# Shaping a minibinder for a Cu(I)-responsive transcriptional regulator

The target is a Cu(I)-responsive transcriptional regulator from Simiduia, or possibly one domain of it: MQINDVARVTGLTPKAIRYYEAQSLVIPHQRASNGYRIYSRENLDHLCFLQHARAVGFSVKESGHLLALYADQANHSASVKALVAEKLSQLQQKRKEIERLEATLTDLWACCDGQENSRCAILDRLATAGFDTNFPRDSKEADNV

The starting design is a 65-residue minibinder: GHNEELTEEEMETLMYVAIEASDEEGARMLKAAVEAGHPKLTEMYMIIWGLESEEEAMAFIEKYQ

The predicted pose of the binder on its target:
């Protein structure tokens, strides 16, 4: 199977497949006499694994570590759980930040009646030099130079 | 600042941009990386576009001038 067929089956681009080869994550089974890459079923399995790990939010480096554990056939459950736990912690922090931004936007949205002939309270608040993102516990960064 | 050492996260972000870029956009990105003297970024773009030599990289850049 050549690179364009692999891309179609896996949903990866040929650029991404070449990048994973350059990172030594998936090396094509062999090269044809004309230099074309020939991929095996094991190559496809590993490319799909990388695609799934990336889709969940693991970095390329983290996905490579997971792939190595997968291919090793040994029991690495504690190491895998530790990687997932760290990723979960990162996602939880991002979720808190999104929730703070949503609360700020909800408050801004509520302060304006949306009338064309009205002075826009949203724009006035955003123009205020000391505008605070309205974080309940830790929105003090704007006060420190 | 674009010539400063890039973090691993910044390099990964640029990689995703390059994967989605057209060949014309990629030629401009590669040219800019070469002119800025950024060897890691230049190498990444060459890998992504399957360019295996400086001659191929220069031909790619010239094709879209």
């Amino acid at each position: 199977m050549q690179i364009n067929d692999v891309a179609r089956v896996t949903g990866l681009t040929p650029k991404a497949i070449r990048y994973y080869e350059a990172q030594s994550l998936v090396i094509p089974h062999q090269r044809a006499s004309n230099g074309y890459r020939i991929y095996s079923r094991e190559n496809l399995d590993h490319l799909c694994f990388l695609q799934h790990a990336r889709a969940v939010g693991f970095s390329v480096k983290e996905s490579g570590h997971l792939l190595a554990l997968y291919a090793d056939q040994a029991n690495h459950s504690a190491s895998v759980k530790a990687l997932v736990a760290e990723k979960l912690s990162q996602l939880q922090q991002k979720r808190k930040e999104i929730e703070r931004l949503e609360a700020t936007l909800t408050d801004l949205w509520a302060c304006c009646d949306g009338q064309e002939n009205s002075r826009c309270a949203i724009l006035d608040r955003l123009a205020t030099a000391g505008f605070d993102t309205n974080f309940p516990r830790d929105s003090k960064e704007a006060d420190n130079v | 600042g674009h010539n400063e050492e890039l973090t691993e996260e910044e390099m990964e972000t640029l990689m995703y941009v390059a994967i989605e870029a057209s060949d014309e956009e990629g030629a401009r990105m590669l040219k800019a990386a070469v002119e800025a003297g950024h060897p890691k970024l230049t190498e990444m773009y060459m890998i992504i576009w399957g360019l295996e030599s400086e001659e191929e990289a220069m031909a790619f850049i010239e094709k879209y001038q």

The site centres on a target helix bearing positively charged K15 and R18, small A16 and A22, and aromatic Y19. The binder meets it with helices 1 and 3, and helix 1 also reaches target R54, V60 and K61. All structures and binding effects here are computed rather than measured.

## The loops beside the binding helices

Trial 1 is I19W/A21R. Binder I19 lies against target T13, K15 and A16, and both replaced residues hydrogen-bond to K15 through their backbones. Can I order this variant without expecting to lose binding?

Result: No, predicted binding drops. The model cannot place the binder reliably, so contacts offer no explanation.

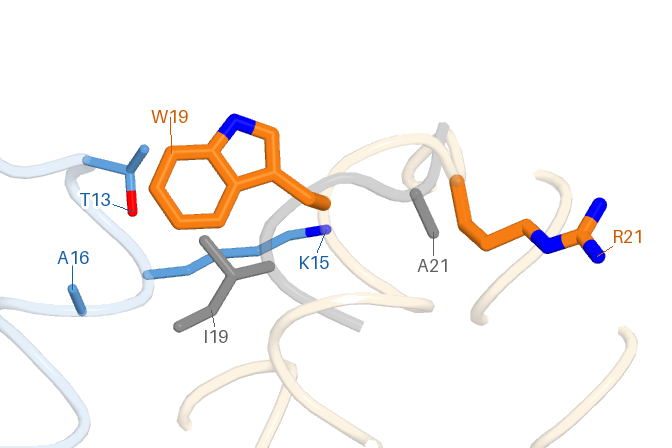
I19W/A21R near target T13, K15 and A16, with old side chains gray, new ones orange and target residues blue. Only one of the repeated predictions is pictured each time, with dashes for its possible hydrogen bonds; the discussion ignores those that don't recur across predictions.

Trial 2 is G50D/E52K. Binder G50 only grazes target R18, and binder E52 has no lasting contact. Is predicted binding enhanced?

Result: Yes, greatly, and this becomes the running best. D50 rests against target R18 and forms a salt bridge with target R37, while binder I19 gains contact with target Y19. An acid beside two arginines is the likely benefit, though E52K may contribute.

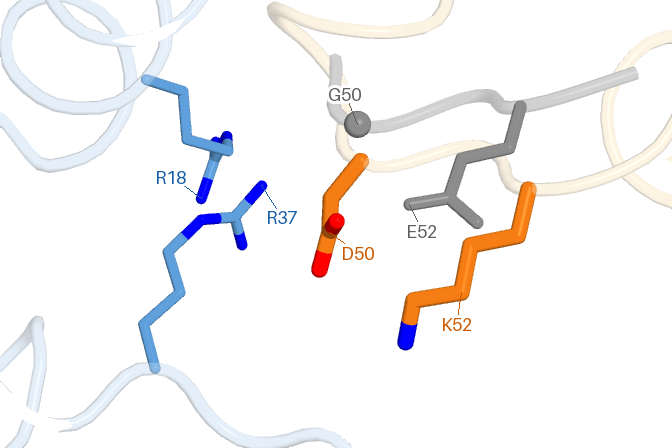
G50D/E52K with target R18 and R37.

## Along helix 1 and across the site

Trial 3 is M15Q. Binder M15 sits against target Y19. Does the variant show higher predicted affinity than the running best?

Result: No, much lower, and no dependable pose emerges. A polar amide probably suits the aromatic ring less well than methionine's flexible, nonpolar chain.

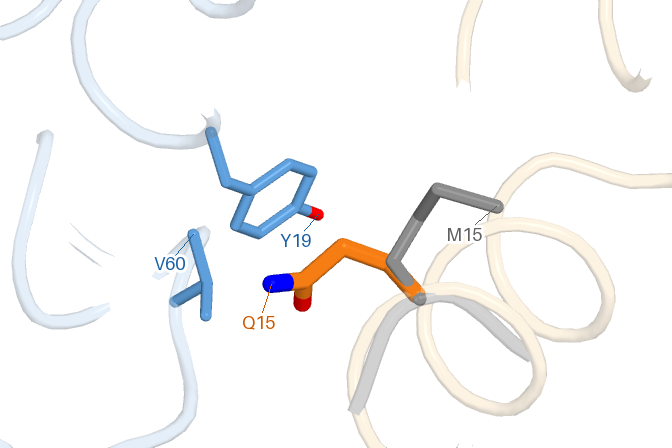
M15Q laid onto the earlier pose, with target Y19 and V60.

Trial 4 is E8R/E12K. In the running best, binder E8 forms a salt bridge with target K61, while binder E12 touches target V60 and hydrogen-bonds to its backbone. Can I make both substitutions and expect to keep binding?

Result: No, predicted binding falls sharply, and the binder's placement is uncertain. Positive charges near target K61 and R54 plausibly turn attraction into repulsion.

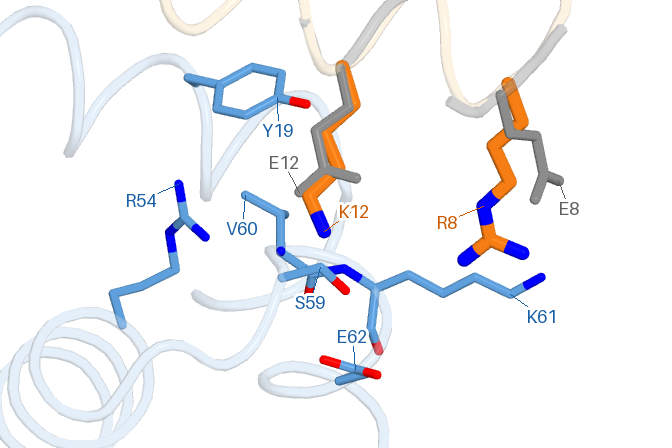
E8R/E12K laid onto the earlier pose, with target R54, V60 and K61.

Trial 5 is E8R/D50E. Binder E8 pairs with target K61, and binder D50 meets target R18 and R37. Is modelled binding enhanced?

Result: No, it is greatly diminished, with no reliable pose. E8R is shared with the previous trial and is a natural suspect, but the longer acid at position 50 could also fit poorly.

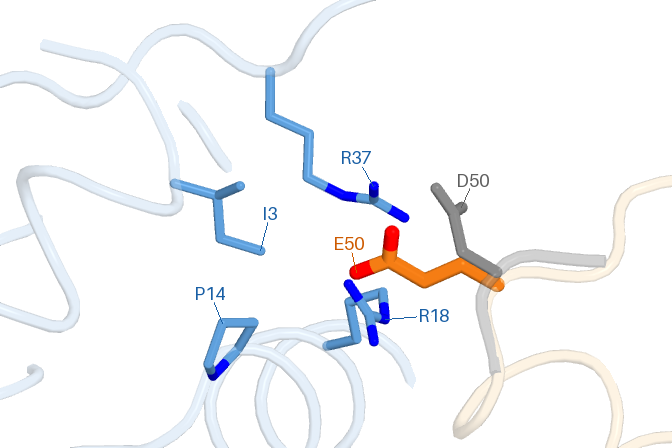
D50E laid onto the earlier pose, with target R18 and R37.

Trial 6 is I19F. Binder I19 nestles against target K15, A16 and Y19. Does predicted affinity rise above the running best?

Result: No, it falls. F19 keeps target A16 and Y19 but leaves K15, and the pose shifts. The backbone hydrogen bond to target K15 passes from binder A18 to V17. Target Y19 gains binder A18 and loses binder M44, and binder M11 reaches target Q23. The bulkier ring apparently moves the binder into a position that this sequence suits less well.

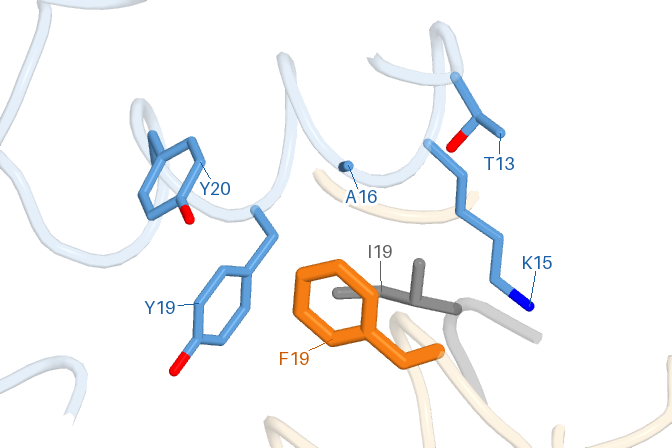
I19F with target K15, A16 and Y19.

Trial 7 is E12Q/I47G. Binder E12 hydrogen-bonds to the backbone of target V60. Binder I47 covers target R18 and A22 and makes a backbone hydrogen bond to R18. Can I order this pair and expect binding to hold?

Result: No, computed binding drops steeply, without a trustworthy pose. Glycine removes packing surface and can loosen a helix, while glutamine removes a charge. Either could be responsible.

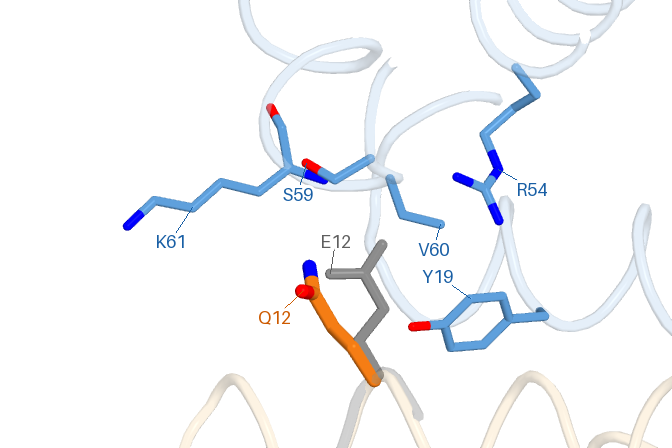
E12Q laid onto the earlier pose, with target R54, S59 and V60.

Trial 8 is M11E/I19F. Binder M11 has no stable contact in the running best, and binder I19 touches target K15, A16 and Y19. Is predicted binding enhanced by this combination?

Result: Yes, and both substitutions join the running best. The pose shifts, with F19 against target A16 and Y19 and the same changes at binder V17 and A18 as in trial 6. E11 hydrogen-bonds to target Q23, and binder M44 moves from target Y19 to Q23. Only M11E separates this variant from trial 6, so it earns the credit when F19 is present. The shift seems to bring position 11 beside an amide, which glutamate complements better than methionine does.

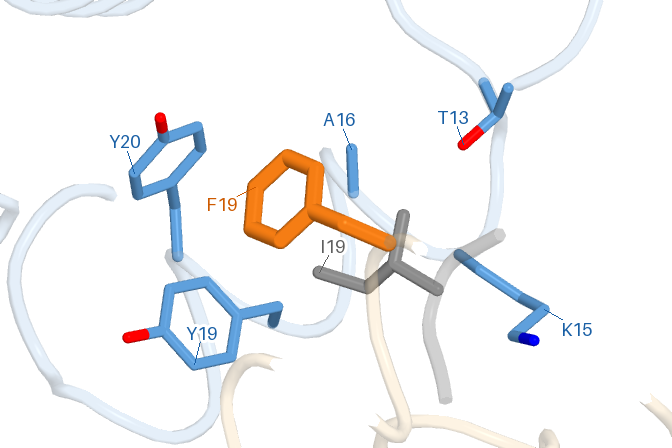
I19F with target A16, Y19 and Y20.

## The packing around target Y19 and A22

Trial 9 is L14Y/I48M. Binder L14 touches target Y19. Binder I48 contacts target K15, Y19 and A22, with a backbone hydrogen bond to R18. Does the variant have higher modelled affinity than the running best?

Result: No, far lower. Y14 still meets target Y19, but M48 loses A22. Binder M44 also parts from target Q23, and binder I47 no longer packs against target R18 and E21. One or both new shapes may unseat helix 3.

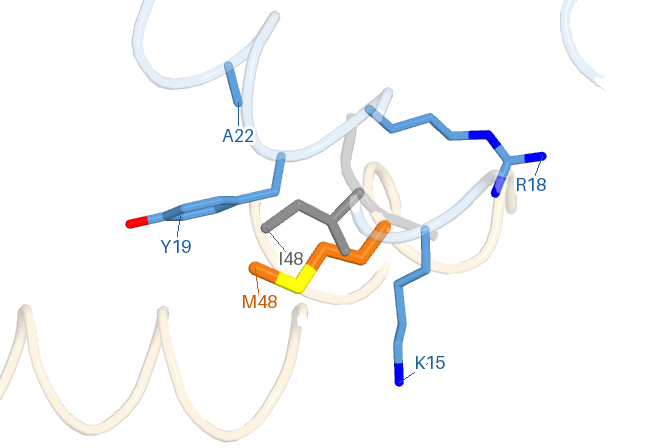
I48M with target K15, R18, Y19 and A22.

Trial 10 is A18D/F19L. Binder A18 and F19 both lean on target Y19, and F19 also meets target A16. Can I order it with no expected loss of binding?

Result: No, predicted binding drops a long way. L19 keeps both partners, but D18 has no steady contact, and binder V17 loses its backbone hydrogen bond to target K15. A carboxylate is probably unwelcome against the aromatic ring, although leucine may share the blame.

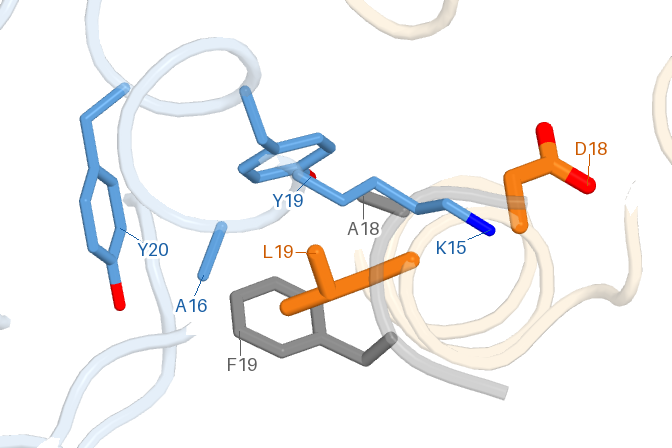
A18D/F19L with target K15, A16 and Y19.

Trial 11 is A18V/I47L. Binder A18 touches target Y19, while binder I47 spans target R18, E21 and A22 and makes a backbone hydrogen bond to R18. Is computed binding enhanced?

Result: No, it is diminished. V18 adds contact with target A16, but L47 keeps only target A22. The losses on helix 3 may outweigh the extra packing on helix 1.

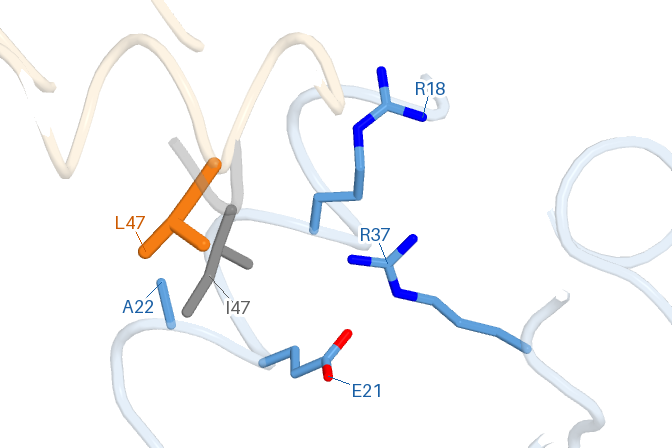
I47L with target R18, E21 and A22.

Trial 12 is I48L. Binder I48 fits among target K15, Y19 and A22, its backbone bonded to R18. Does this isomer raise predicted affinity over the running best?

Result: No, it lowers it. L48 keeps the other contacts but, like M48, loses target A22, and binder M44 again leaves target Q23. Isoleucine branches closer to the backbone than either replacement, which may help seat the helix.

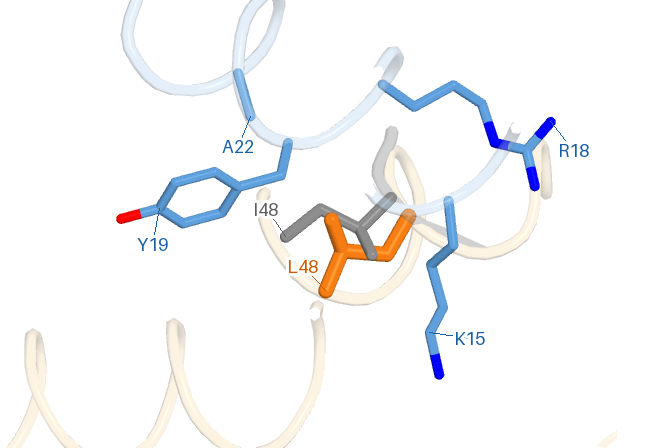
I48L with target K15, R18, Y19 and A22.

Trial 13 is F19Y/A21E. Binder F19 rests on target A16 and Y19, and the backbone of binder A21 hydrogen-bonds to target K15. Can I expect binding to hold with this pair?

Result: No, predicted binding is much weaker, and the pose is unresolved. Burying a hydroxyl or disturbing the loop could be costly, but there are no contacts to settle which.

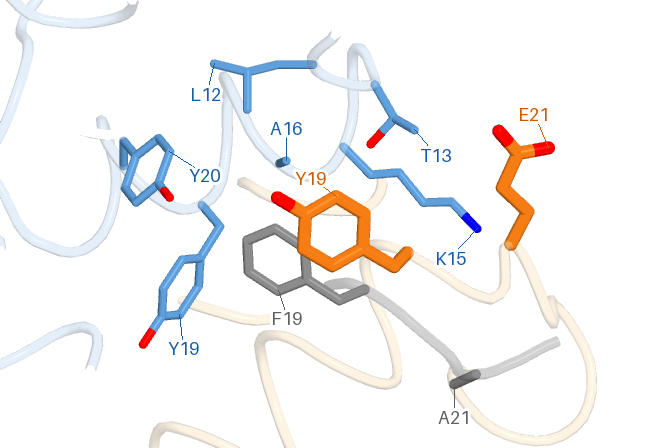
F19Y/A21E with target K15, A16, Y19 and Y20.

## The polar contacts at target Q23 and K15

Trial 14 is E11P. Binder E11 hydrogen-bonds to target Q23. Is modelled binding enhanced?

Result: No, it is diminished. P11 makes no lasting contact, and binder M44 also loses target Q23. Proline's side chain cannot supply the hydrogen bond and may distort helix 1.

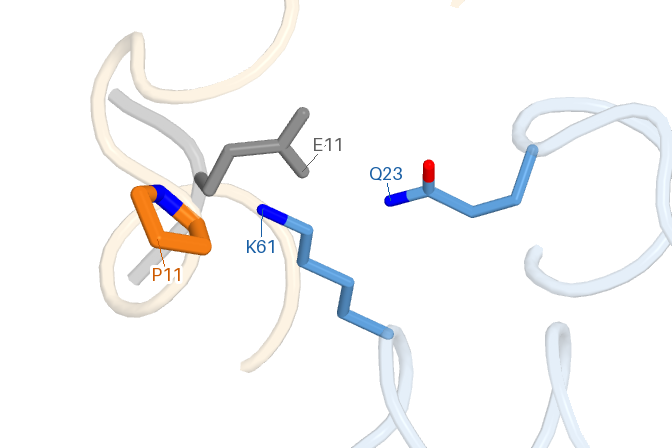
E11P with target Q23 and K61.

Trial 15 is E11D/I47V. Binder E11 bonds to target Q23, and binder I47 lies across target R18, E21 and A22. Does the variant exceed the running best in predicted affinity?

Result: No, it falls short. D11 only brushes target Y19 and Q23, V47 retains just target A22, and binder M44 loses Q23. Each side chain is one carbon smaller with similar chemistry, suggesting that reach matters at one or both positions.

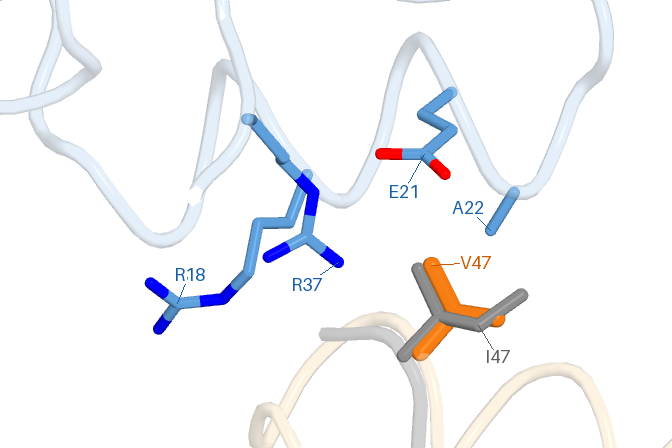
I47V with target R18, E21 and A22.

Trial 16 is W49Y. Binder W49 lies against target K15. Can I order it without expecting weaker binding?

Result: Yes, predicted binding improves, making this the running best. Y49 keeps the packing against target K15 and adds a hydrogen bond to it. Tyrosine likely suits both parts of lysine, offering a ring for its carbon chain and a hydroxyl for its charged tip.

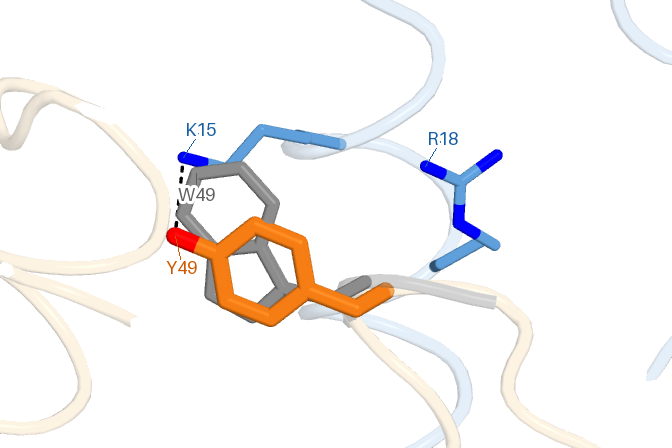
W49Y with target K15 and R18.

Trial 17 is E11M/M44Y. Binder E11 hydrogen-bonds to target Q23, and binder M44 touches target A22 and Q23. Is predicted binding enhanced?

Result: No, it is greatly diminished. M11 has no steady partner, and Y44 keeps only target A22. The pose shifts: binder A18 leaves target Y19 and takes over V17's backbone hydrogen bond to target K15, which binder F19 now touches. Losing hold of target Q23 is a plausible cause, consistent with trials 6 and 8, though tyrosine's bulk may add to it.

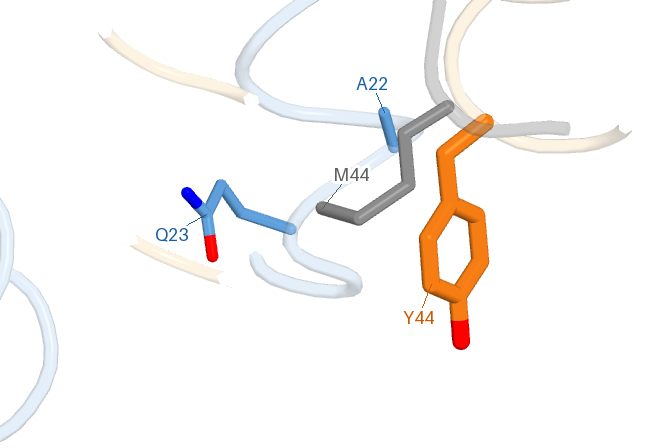
M44Y with target A22 and Q23.

## The whole interface

The best design overall comes from trial 16 and carries M11E/I19F/W49Y/G50D/E52K: GHNEELTEEEEETLMYVAFEASDEEGARMLKAAVEAGHPKLTEMYMIIYDLKSEEEAMAFIEKYQ

It is predicted to bind far better than the start, and its interface is modelled with confidence.

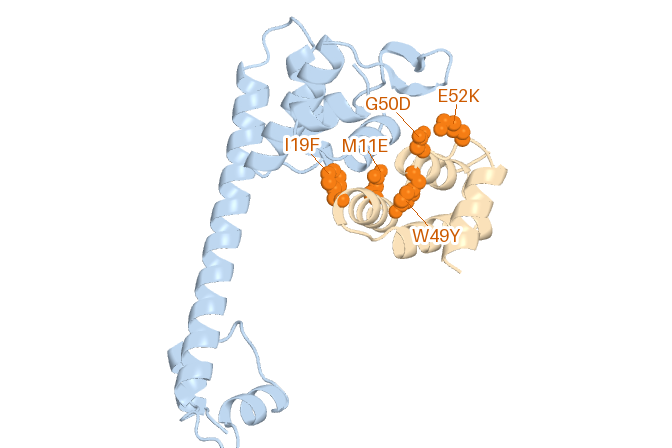
The final complex, with the target pale blue, the binder pale orange and side chains that differ from the start as orange spheres.

The predictions favor a nonpolar centre with polar partners around it. Binder M15, A18, F19 and I48 gather around target Y19, with F19 also reaching target A16 and Y20, while binder M44 and I47 cover target A22. At the edges, they favor glutamate at binder position 11 for target Q23, tyrosine at 49 for target K15, and probably aspartate at 50 for target R18 and R37. Phenylalanine at 19 comes out ahead only alongside E11. Backbone hydrogen bonds complete the fit, from binder V17 and A21 to target K15 and from binder I47 and I48 to target R18.

Single substitutions argue against glutamine at binder position 15, proline at 11 and leucine at 48. Less certainly, paired ones argue against positive charges at 8 and 12, charged residues at 18 and 21, and replacing I47. On this surface the predictions favor matching side-chain length and branching as well as chemistry.